Student: What are we starting from? The target is the glycine cleavage system transcriptional repressor from Saccharospirillaceae: MTPLILSIIADDRPGIVEQVADAISAHQGNWLESSLANLAGKFAGIVRLEVPEAQRDALCEALDALTSKGVKISIDATDARVSAHKARVHITVTGSDRPGIVREITALLARQHVNVHELHTQCESAPMSGDHLFVASLKVVLPDGMDEHDLSDTLESISSDLVVDTEVL

The starting design is a 63-residue minibinder: SPPPYRLSEAVPAELRAMPRKRVARLHMFYRKRLKARGEPYRGWPELTDEEIREVYAEFRAAQ

Here is the predicted structure of the unmutated complex.
């Protein structure tokens, strides 16, 4: 069994997941895990699967053929190493919406060697004003020797209007 | 871009002049309140003036 990662993007419609799942099953593959979502009228995400080596090329060809149905798929080899510690931190960042805020947050996390497992962002209306707030929700793994308070303080230093909440999971 | 949100005349004027960090804290408090109550997210423009006053009163009490 050969492991593969798919990245998927399509205009959102019924049957996308079914079409991909059918192709995988038709080639003796196993859908192992996935993270998929609708965003801005697109359906997109990643799927981890395994397939017999003898079927790999035929599966890849079948997945490529889904482009004619509007389903774009990229296929990569996967690193099968999974090292997950349970000491994960959930971070919520709220502040004024402005260009570059995601870049500033993610650059800081990278410099601190904080691994991001999940990132959700949205813009929400501010109370009473019609201004927009940026809200980010992250699940991260902290490097050895860092606690959640150190990270929270560092994130709040990005700008004076950021509020950071942390929760050890 | 959506039109500016209009402040209801029934909402205290102090909410209109709130510092940006306090606005972010109020919003974070609101999101936590919804989560604690098991309620789906509703944007501030979807709230009635009474609902806004209730959230703000609870926020002030929690300071």
């Amino acid at each position: 069994m050969t492991p593969l990662i798919l990245s998927i993007i399509a205009d959102d419609r019924p049957g996308i997941v079914e079409q991909v799942a059918d192709a995988i099953s038709a080639h003796q593959g196993n859908w192992l895990e996935s993270s998929l979502a609708n965003l801005a009228g697109k359906f997109a995400g990643i799927v981890r699967l395994e397939v017999p080596e003898a079927q790999r090329d035929a599966l890849c060809e079948a997945l490529d053929a889904l482009t004619s149905k509007g389903v774009k798929i990229s296929i990569d080899a996967t690193d099968a190493r999974v090292s997950a510690h349970k000491a994960r931190v959930h971070i919520t960042v709220t502040g004024s919406d402005r260009p570059g805020i995601v870049r500033e947050i993610t650059a800081l996390l990278a410099r601190q060697h904080v691994n991001v497992h999940e990132l959700h962002t949205q813009c929400e209306s501010a109370p009473m004003s019609g201004d927009h707030l940026f809200v980010a929700s992250l699940k991260v793994v902290l490097p050895d020797g860092m606690d959640e308070h150190d990270l929270s303080d560092t994130l709040e230093s990005i700008s004076s209007d950021l509020v950071v909440d942390t929760e050890v999971l | 871009s959506p039109p500016p949100y209009r402040l209801s005349e029934a909402v205290p004027a102090e909410l209109r002049a709130m510092p940006r960090k306090r606005v972010a804290r109020l919003h974070m408090f609101y999101r936590k309140r919804l989560k604690a109550r098991g309620e789906p997210y509703r944007g501030w423009p979807e709230l009635t003036d009474e609902e806004i006053r209730e959230v703000y009163a609870e926020f002030r009490a929690a300071q």

Tutor: All structures and outcomes here are computed, with no experimental test. The binder's second helix lies across target strands, with Ala24 and Met28 against target Val163. Its His27 and Arg31 pair with target Glu124, and Lys32 with target Asp165. Binder Tyr5, Leu7, Leu15 and Trp44 gather around Met128 in a target loop.

Student: Trial 1 makes Tyr5Gln and Ala24Phe. Tyr5 rests on that loop, and Ala24 on target Thr94 and Val163. What happens?

Tutor: Predicted binding is about the same, so the start remains the working design. Phe24 also reaches target Gly95, Ser96, Leu133 and Asp161, while Gln5 loses the loop. Gain and loss may cancel.

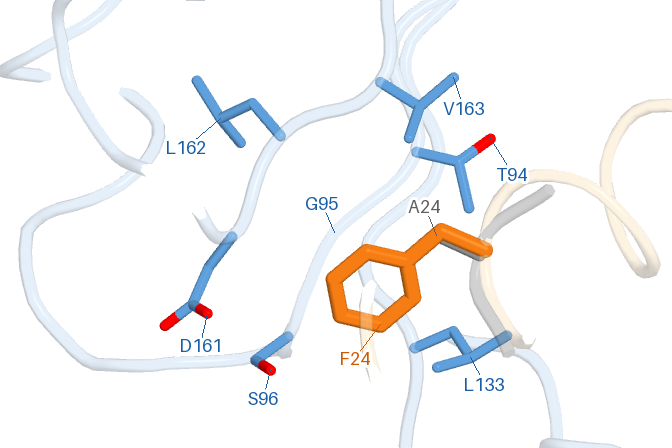
Ala24Phe near target Thr94, Leu133 and Val163, with the old side chain gray, the new orange and target residues blue. These views use one predicted model apiece and draw its polar contacts as dashes; the discussion ignores those that don't recur across predictions.

Student: Trial 2 pairs Arg31Tyr with Trp44Met. Arg31 forms a salt bridge with target Glu124, and Trp44, in a binder loop, covers target Ala126 to Met128.

Tutor: The calculation disfavors the pair. Tyr31 touches target Thr92 instead, while Met44 keeps target Pro127 and adds a backbone hydrogen bond to Glu124. Losing the charge pair or the broad ring could be responsible.

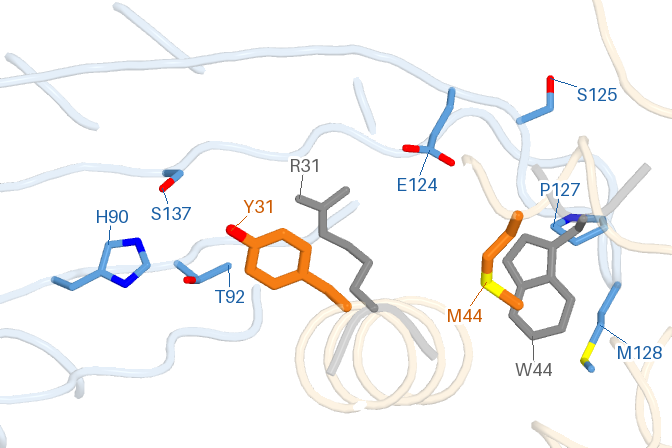
Trp44Met and Arg31Tyr, with target Thr92, Glu124 and Pro127.

Student: Trial 3 has Arg20Thr, His27Tyr and Met28Val, all in helix 2. Arg20 grazes target Ser96 and Asp161, His27 hydrogen-bonds to target Glu124, and Met28 lies on target Thr92 and Val163 to Asp165.

Tutor: They are predicted to impair binding severely. The binder cannot be placed reliably, so no new contacts can be trusted to explain why.

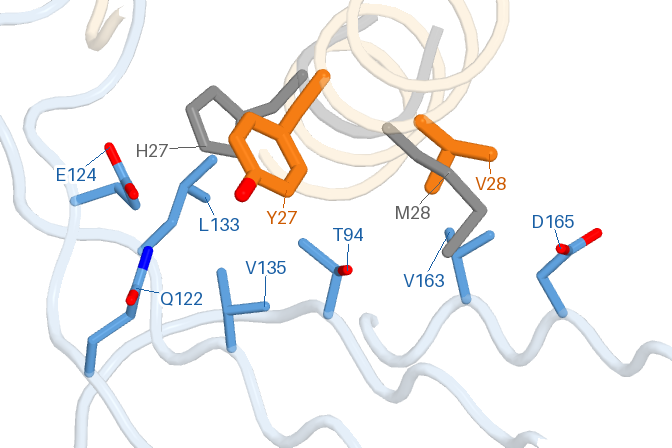
His27Tyr and Met28Val, with target Thr94, Glu124 and Val163.

Student: What about Pro2Phe, Tyr5His and Pro45Ala, the loop mutations of trial 4? Pro2 has no stable contact, Tyr5 meets target Met128 to Gly130, and Pro45 meets target Ser125.

Tutor: The model sees little difference, and they are not kept. None of the new residues holds the target, suggesting that the Tyr5 and Pro45 contacts are dispensable in this design.

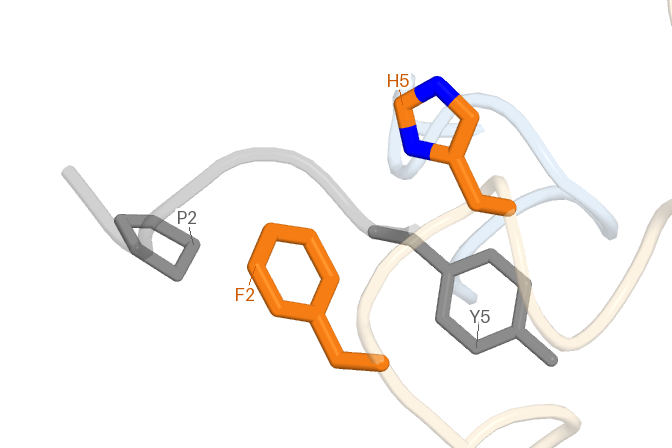
Tyr5His and Pro2Phe, with the old binder laid onto the new pose.

Student: Trial 5 combines Pro4Leu, Leu7Phe and Met28Gln. Pro4 brushes target Gly130, Leu7 touches target Met128, and Met28 sits on the strands.

Tutor: The set is computed to be roughly neutral, and the working design stays. Leu4 is free of the target, Phe7 keeps target Met128, and Gln28 only skims the strands. A flexible, uncharged side chain seems tolerable at 28, even with less packing.

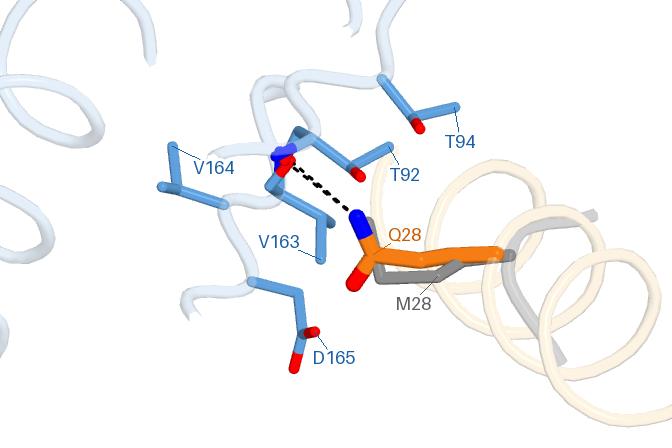
Met28Gln, with target Thr92, Val163 and Asp165.

Student: Trial 6 brings Arg25Ala, Met28Arg and Trp44Phe. Arg25 and Met28 both lean on target Val163, and Trp44 on the target loop.

Tutor: This variant is far less likely to bind, by the model, and has no dependable pose. Putting a charge where methionine packed may be costly, though the other mutations could contribute.

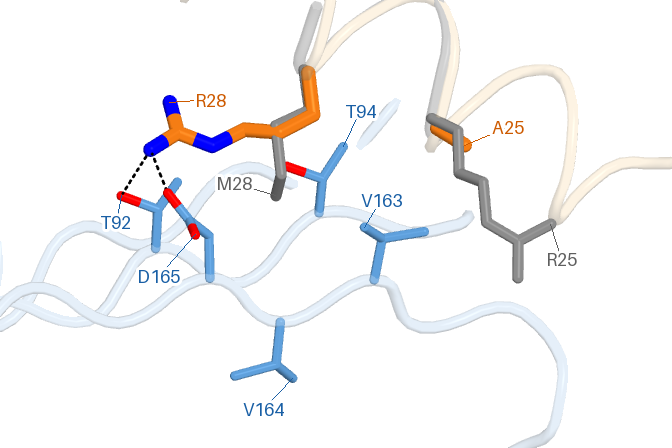
Met28Arg and Arg25Ala, with target Thr92, Val163 and Asp165.

Student: Trial 7 again has Met28Arg over the strands and Trp44Phe by the target loop, now with Tyr41Phe. Tyr41, in a binder loop, touches target Glu124.

Tutor: It is strongly disfavored by the calculation, again without a clear pose. Arg25 is intact this time, so suspicion falls on the two shared mutations, though neither is isolated.

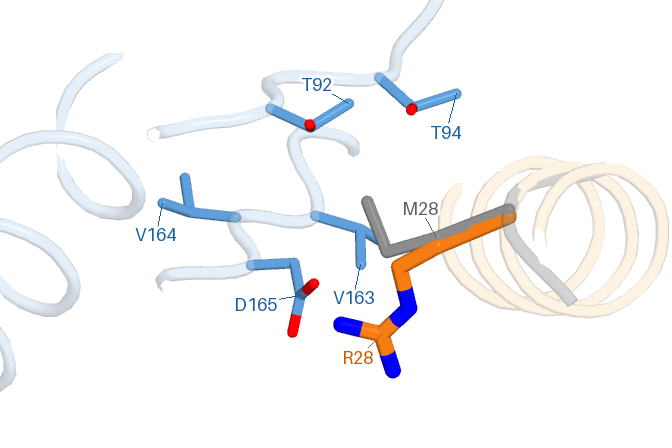
Met28Arg, with target Thr92, Thr94 and Val163.

Student: And trial 8, Val11Met with Met28Lys? Val11, in helix 1, grazes target Met128, while Met28 spans target Thr92 and Val163 to Asp165.

Tutor: That is computed to be unfavorable, and the binder's placement is uncertain. Since glutamine is tolerated at 28, positive charge may be more troublesome there than polarity.

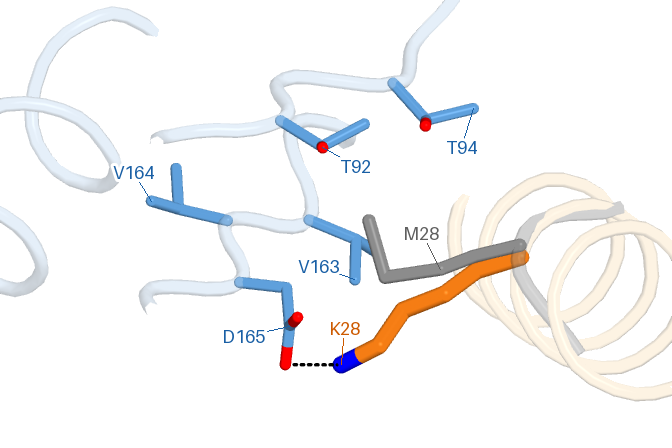
Met28Lys, with target Thr92, Val163 and Asp165.

Student: Trial 9 makes Pro4Arg, Leu7Tyr and Pro12Asp. Pro4 brushes target Gly130, Leu7 contacts target Met128, and Pro12, in helix 1, has no lasting contact.

Tutor: These are predicted to improve binding, and all three enter the working design. Arg4 finds no partner, but Tyr7 hydrogen-bonds to the backbone of target Pro127, and Asp12 to the backbone and side chain of target Ser129. Binder Arg16 now engages that loop too. Satisfying the loop's polar groups plausibly explains the gain.

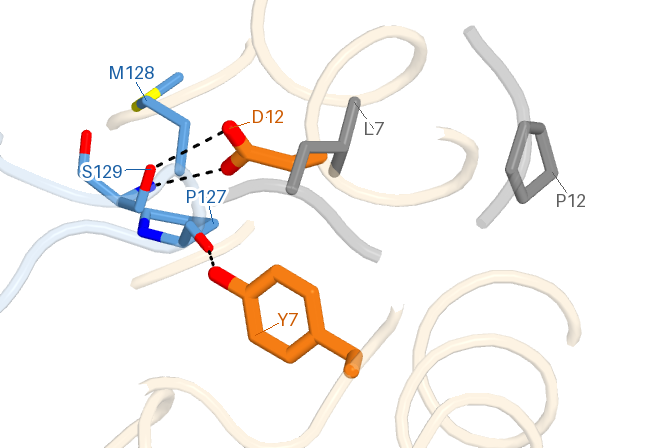
Leu7Tyr and Pro12Asp by target Pro127 to Ser129, with the old binder laid onto the new pose.

Student: Trial 10 has Tyr7Leu, Arg20Ala and Ala24Gly. Tyr7 bonds to target Pro127, Arg20 now pairs with target Ser96 and Asp131, and Ala24 meets target Thr94 and Val163.

Tutor: By the model, binding becomes less likely. Those polar links disappear, as do Asp12's bonds to target Ser129, and Gly24 hardly reaches the strands. Any of these losses could matter, and glycine may also loosen the helix.

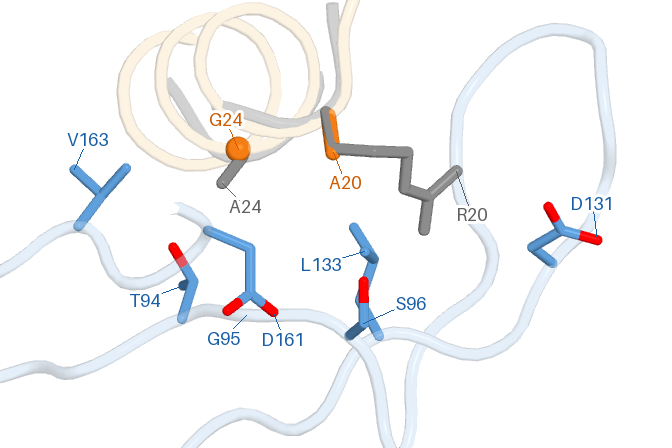
Arg20Ala and Ala24Gly, with target Thr94, Ser96 and Asp131.

Student: In trial 11 come Leu15Gln, Arg16Tyr and Lys32Arg. In helix 1, Leu15 covers target Pro127 and Met128, and Arg16 bonds to target Ser129. Lys32 pairs with target Asp165.

Tutor: The combination is predicted to impair binding. Arg32 preserves the salt bridge, but Gln15 keeps only target Met128, Tyr16 disengages, and Tyr7 and Asp12 lose bonds to the target backbone. A looser hold on the loop is the likely cause.

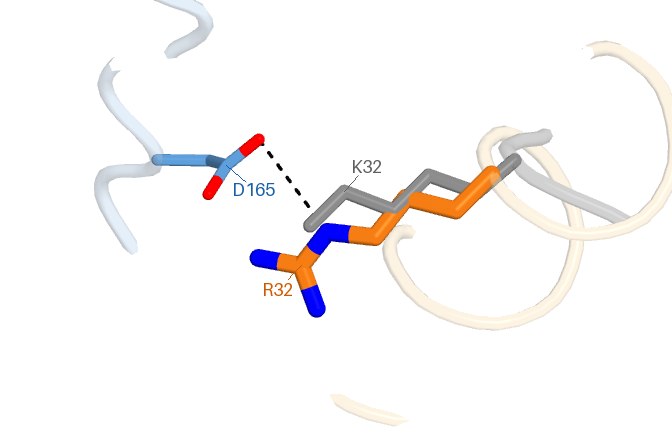
Lys32Arg, with target Asp165.

Student: Trial 12 introduces Arg20Tyr, Met28Tyr and Lys32Tyr. Arg20 and Lys32 form salt bridges with target Asp131 and Asp165, and Met28 packs between them.

Tutor: The calculation heavily disfavors this and gives no reliable pose. Tyrosine cannot replace either charge, and its ring may fit poorly at 28.

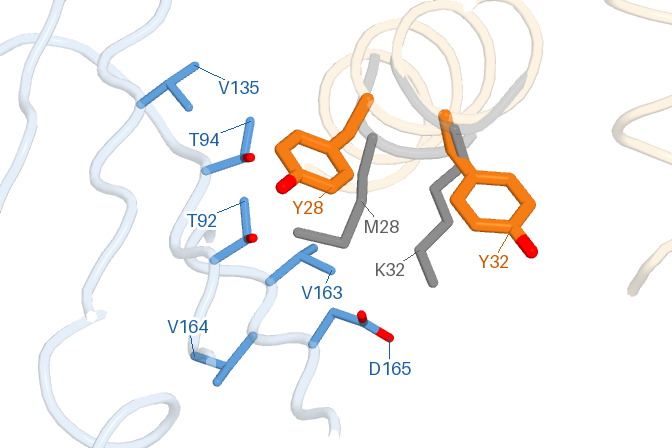
Met28Tyr and Lys32Tyr near target Val163 and Asp165, with the variant laid onto the earlier design's pose.

Student: How does trial 13 fare, with Arg20Thr, His27Tyr and Tyr41Glu? Arg20 holds target Ser96 and Asp131, while His27 and Tyr41 both meet target Glu124.

Tutor: It is computed to be very unfavorable, with no settled placement. Threonine cannot make Arg20's salt bridge, and Glu41 might repel target Glu124. Trial 3 shares the other two mutations, so they may suffice without Glu41.

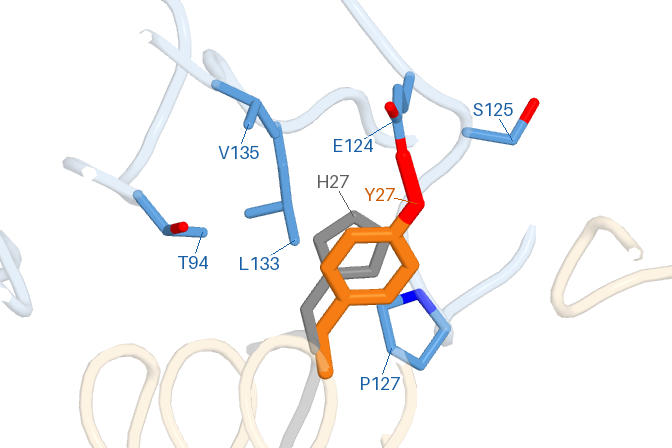
His27Tyr, with target Thr94, Glu124 and Leu133.

Student: Trial 14 makes Val11Ile in helix 1 and Arg22Glu in helix 2. Neither old residue consistently touches the target in the working design.

Tutor: The pair is favored by the calculation and carried forward. Neither new residue makes a stable contact either, so the interface does not explain the gain.

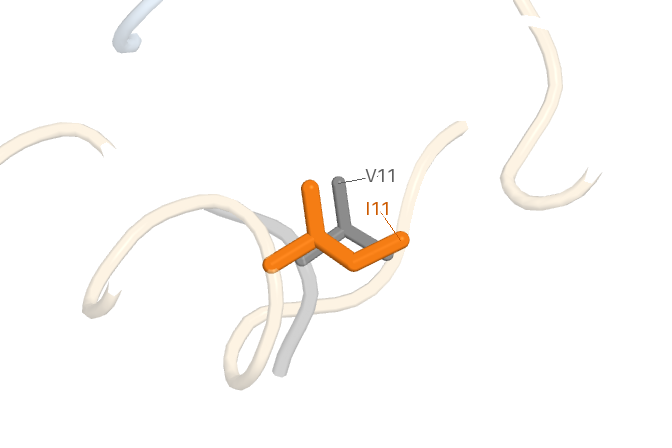
Val11Ile, with no target residue close enough to draw.

Student: Trial 15 has Leu26Phe, Met28Val and Arg31Trp in helix 2. Leu26 touches target Pro127, Met28 the strands, and Arg31 target Glu124.

Tutor: Binding is predicted to be greatly impaired. Phe26 keeps its partner, but Val28 reaches only target Thr94, and Trp31 loses contact. The missing salt bridge probably matters, and short, branched valine may suit this helix position poorly.

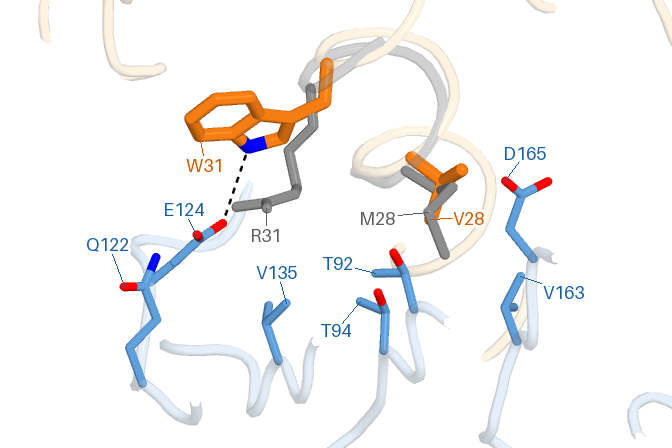
Met28Val and Arg31Trp, with target Thr94, Glu124 and Val163.

Student: Trial 16 exchanges rings: Tyr7Phe, His27Tyr and Trp44Phe. Tyr7 bonds to target Pro127, His27 to target Glu124, and Trp44 covers target Ala126 and Pro127.

Tutor: The model makes this one much less likely to bind. Tyr27 keeps the hydrogen bond and packs more widely, yet Phe7 merely rests on target Pro127, Phe44 leaves the loop, and Asp12 loses its bonds to target Ser129. Extra strand contact apparently cannot compensate.

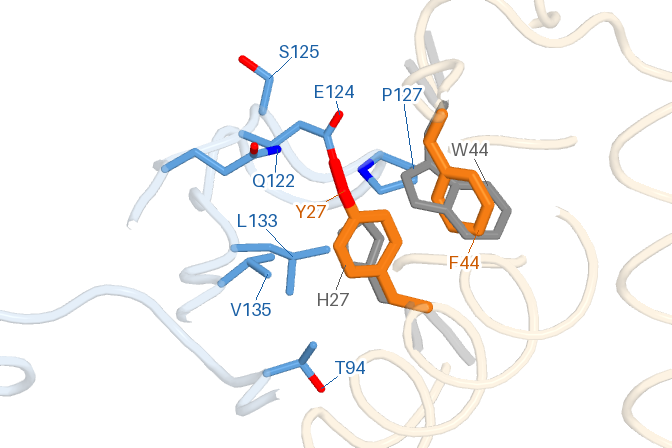
His27Tyr and Trp44Phe, with target Glu124, Pro127 and Leu133.

Student: What of Asp12Arg, Arg31Ala and Tyr41Glu in trial 17? Asp12 bonds to target Ser129, while Arg31 and Tyr41 contact target Glu124.

Tutor: They are computed to be highly unfavorable, leaving no trustworthy pose. Removing a positive charge and adding a negative one near target Glu124 may hurt, as may losing Asp12's bonds.

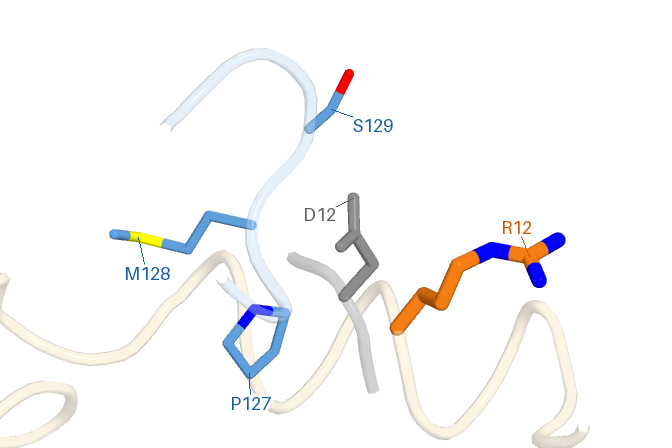
Asp12Arg, with target Pro127, Met128 and Ser129.

Student: Trial 18 combines Tyr7Leu, Leu15Tyr and Lys21Glu. Tyr7 and Leu15 meet target Pro127, and Lys21, in helix 2, forms a salt bridge with target Glu156.

Tutor: These are sharply disfavored by the calculation, and the pose is unresolved. Glu21 could be repelled by target Glu156 and Asp161, and Leu7 lacks the hydroxyl that bonded to the loop.

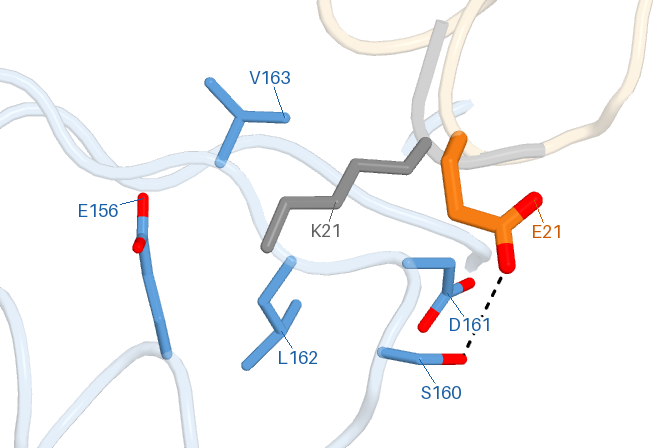
Lys21Glu, with target Glu156, Asp161 and Val163.

Student: Trial 19 makes Ala24Leu, Glu46Ala and Ile52Val. Ala24 sits on target Thr94 and Val163. Glu46, in a loop, and Ile52, in helix 3, currently have no stable contact.

Tutor: The set is computed to be favorable and becomes the working design. Leu24 adds target Gly95, Leu133 and Asp161, and Met28 gains target Val93 and Thr94, although Lys21 loses its salt bridge. Ala46 and Val52 stay off the target. Fuller packing is a plausible reason, but Leu24 is never tested alone.

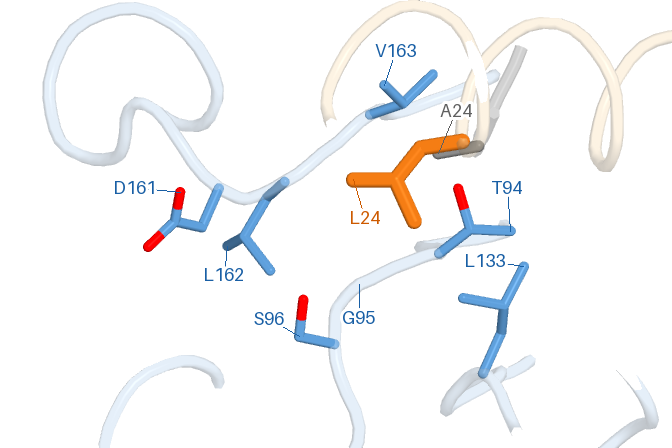
Ala24Leu, with target Thr94, Gly95, Leu133 and Val163.

Student: Which design is best overall?

Tutor: That one, predicted to bind far better than the start, with a confidently modeled interface. It carries Pro4Arg, Leu7Tyr, Val11Ile, Pro12Asp, Arg22Glu, Ala24Leu, Glu46Ala and Ile52Val: SPPRYRYSEAIDAELRAMPRKEVLRLHMFYRKRLKARGEPYRGWPALTDEEVREVYAEFRAAQ

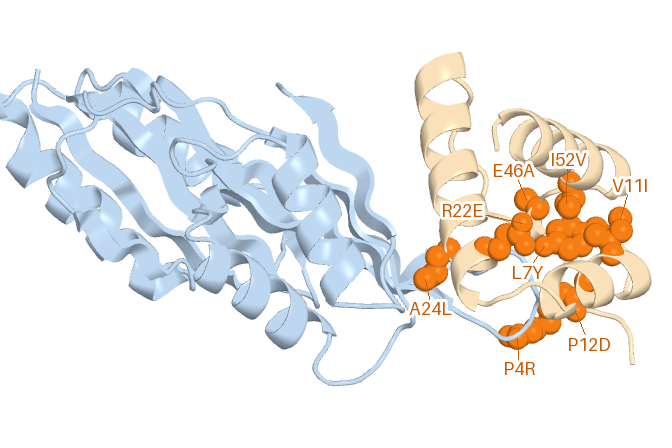
The final complex, with the target pale blue, the binder pale orange and side chains that differ from the start as orange spheres.

Student: So what does this target want from a binder?

Tutor: The predictions favor a helix with nonpolar Leu24 and Met28 over target Thr94 and Val163. Around them, they favor partners for the target's acids: Arg20 for Asp131, His27 and Arg31 for Glu124, and Lys32 for Asp165. At the target loop, they favor hydrogen bonds from Tyr7, Asp12 and Arg16, with Leu15 and Trp44 against target Pro127.

They disfavor variants with positive charge, valine or tyrosine at 28, glycine at 24, tyrosine at 27, glutamate at 21 or 41, an uncharged residue at 20 or 31, or a smaller side chain at 44. Because the mutations come in groups, each single-position preference remains an inference.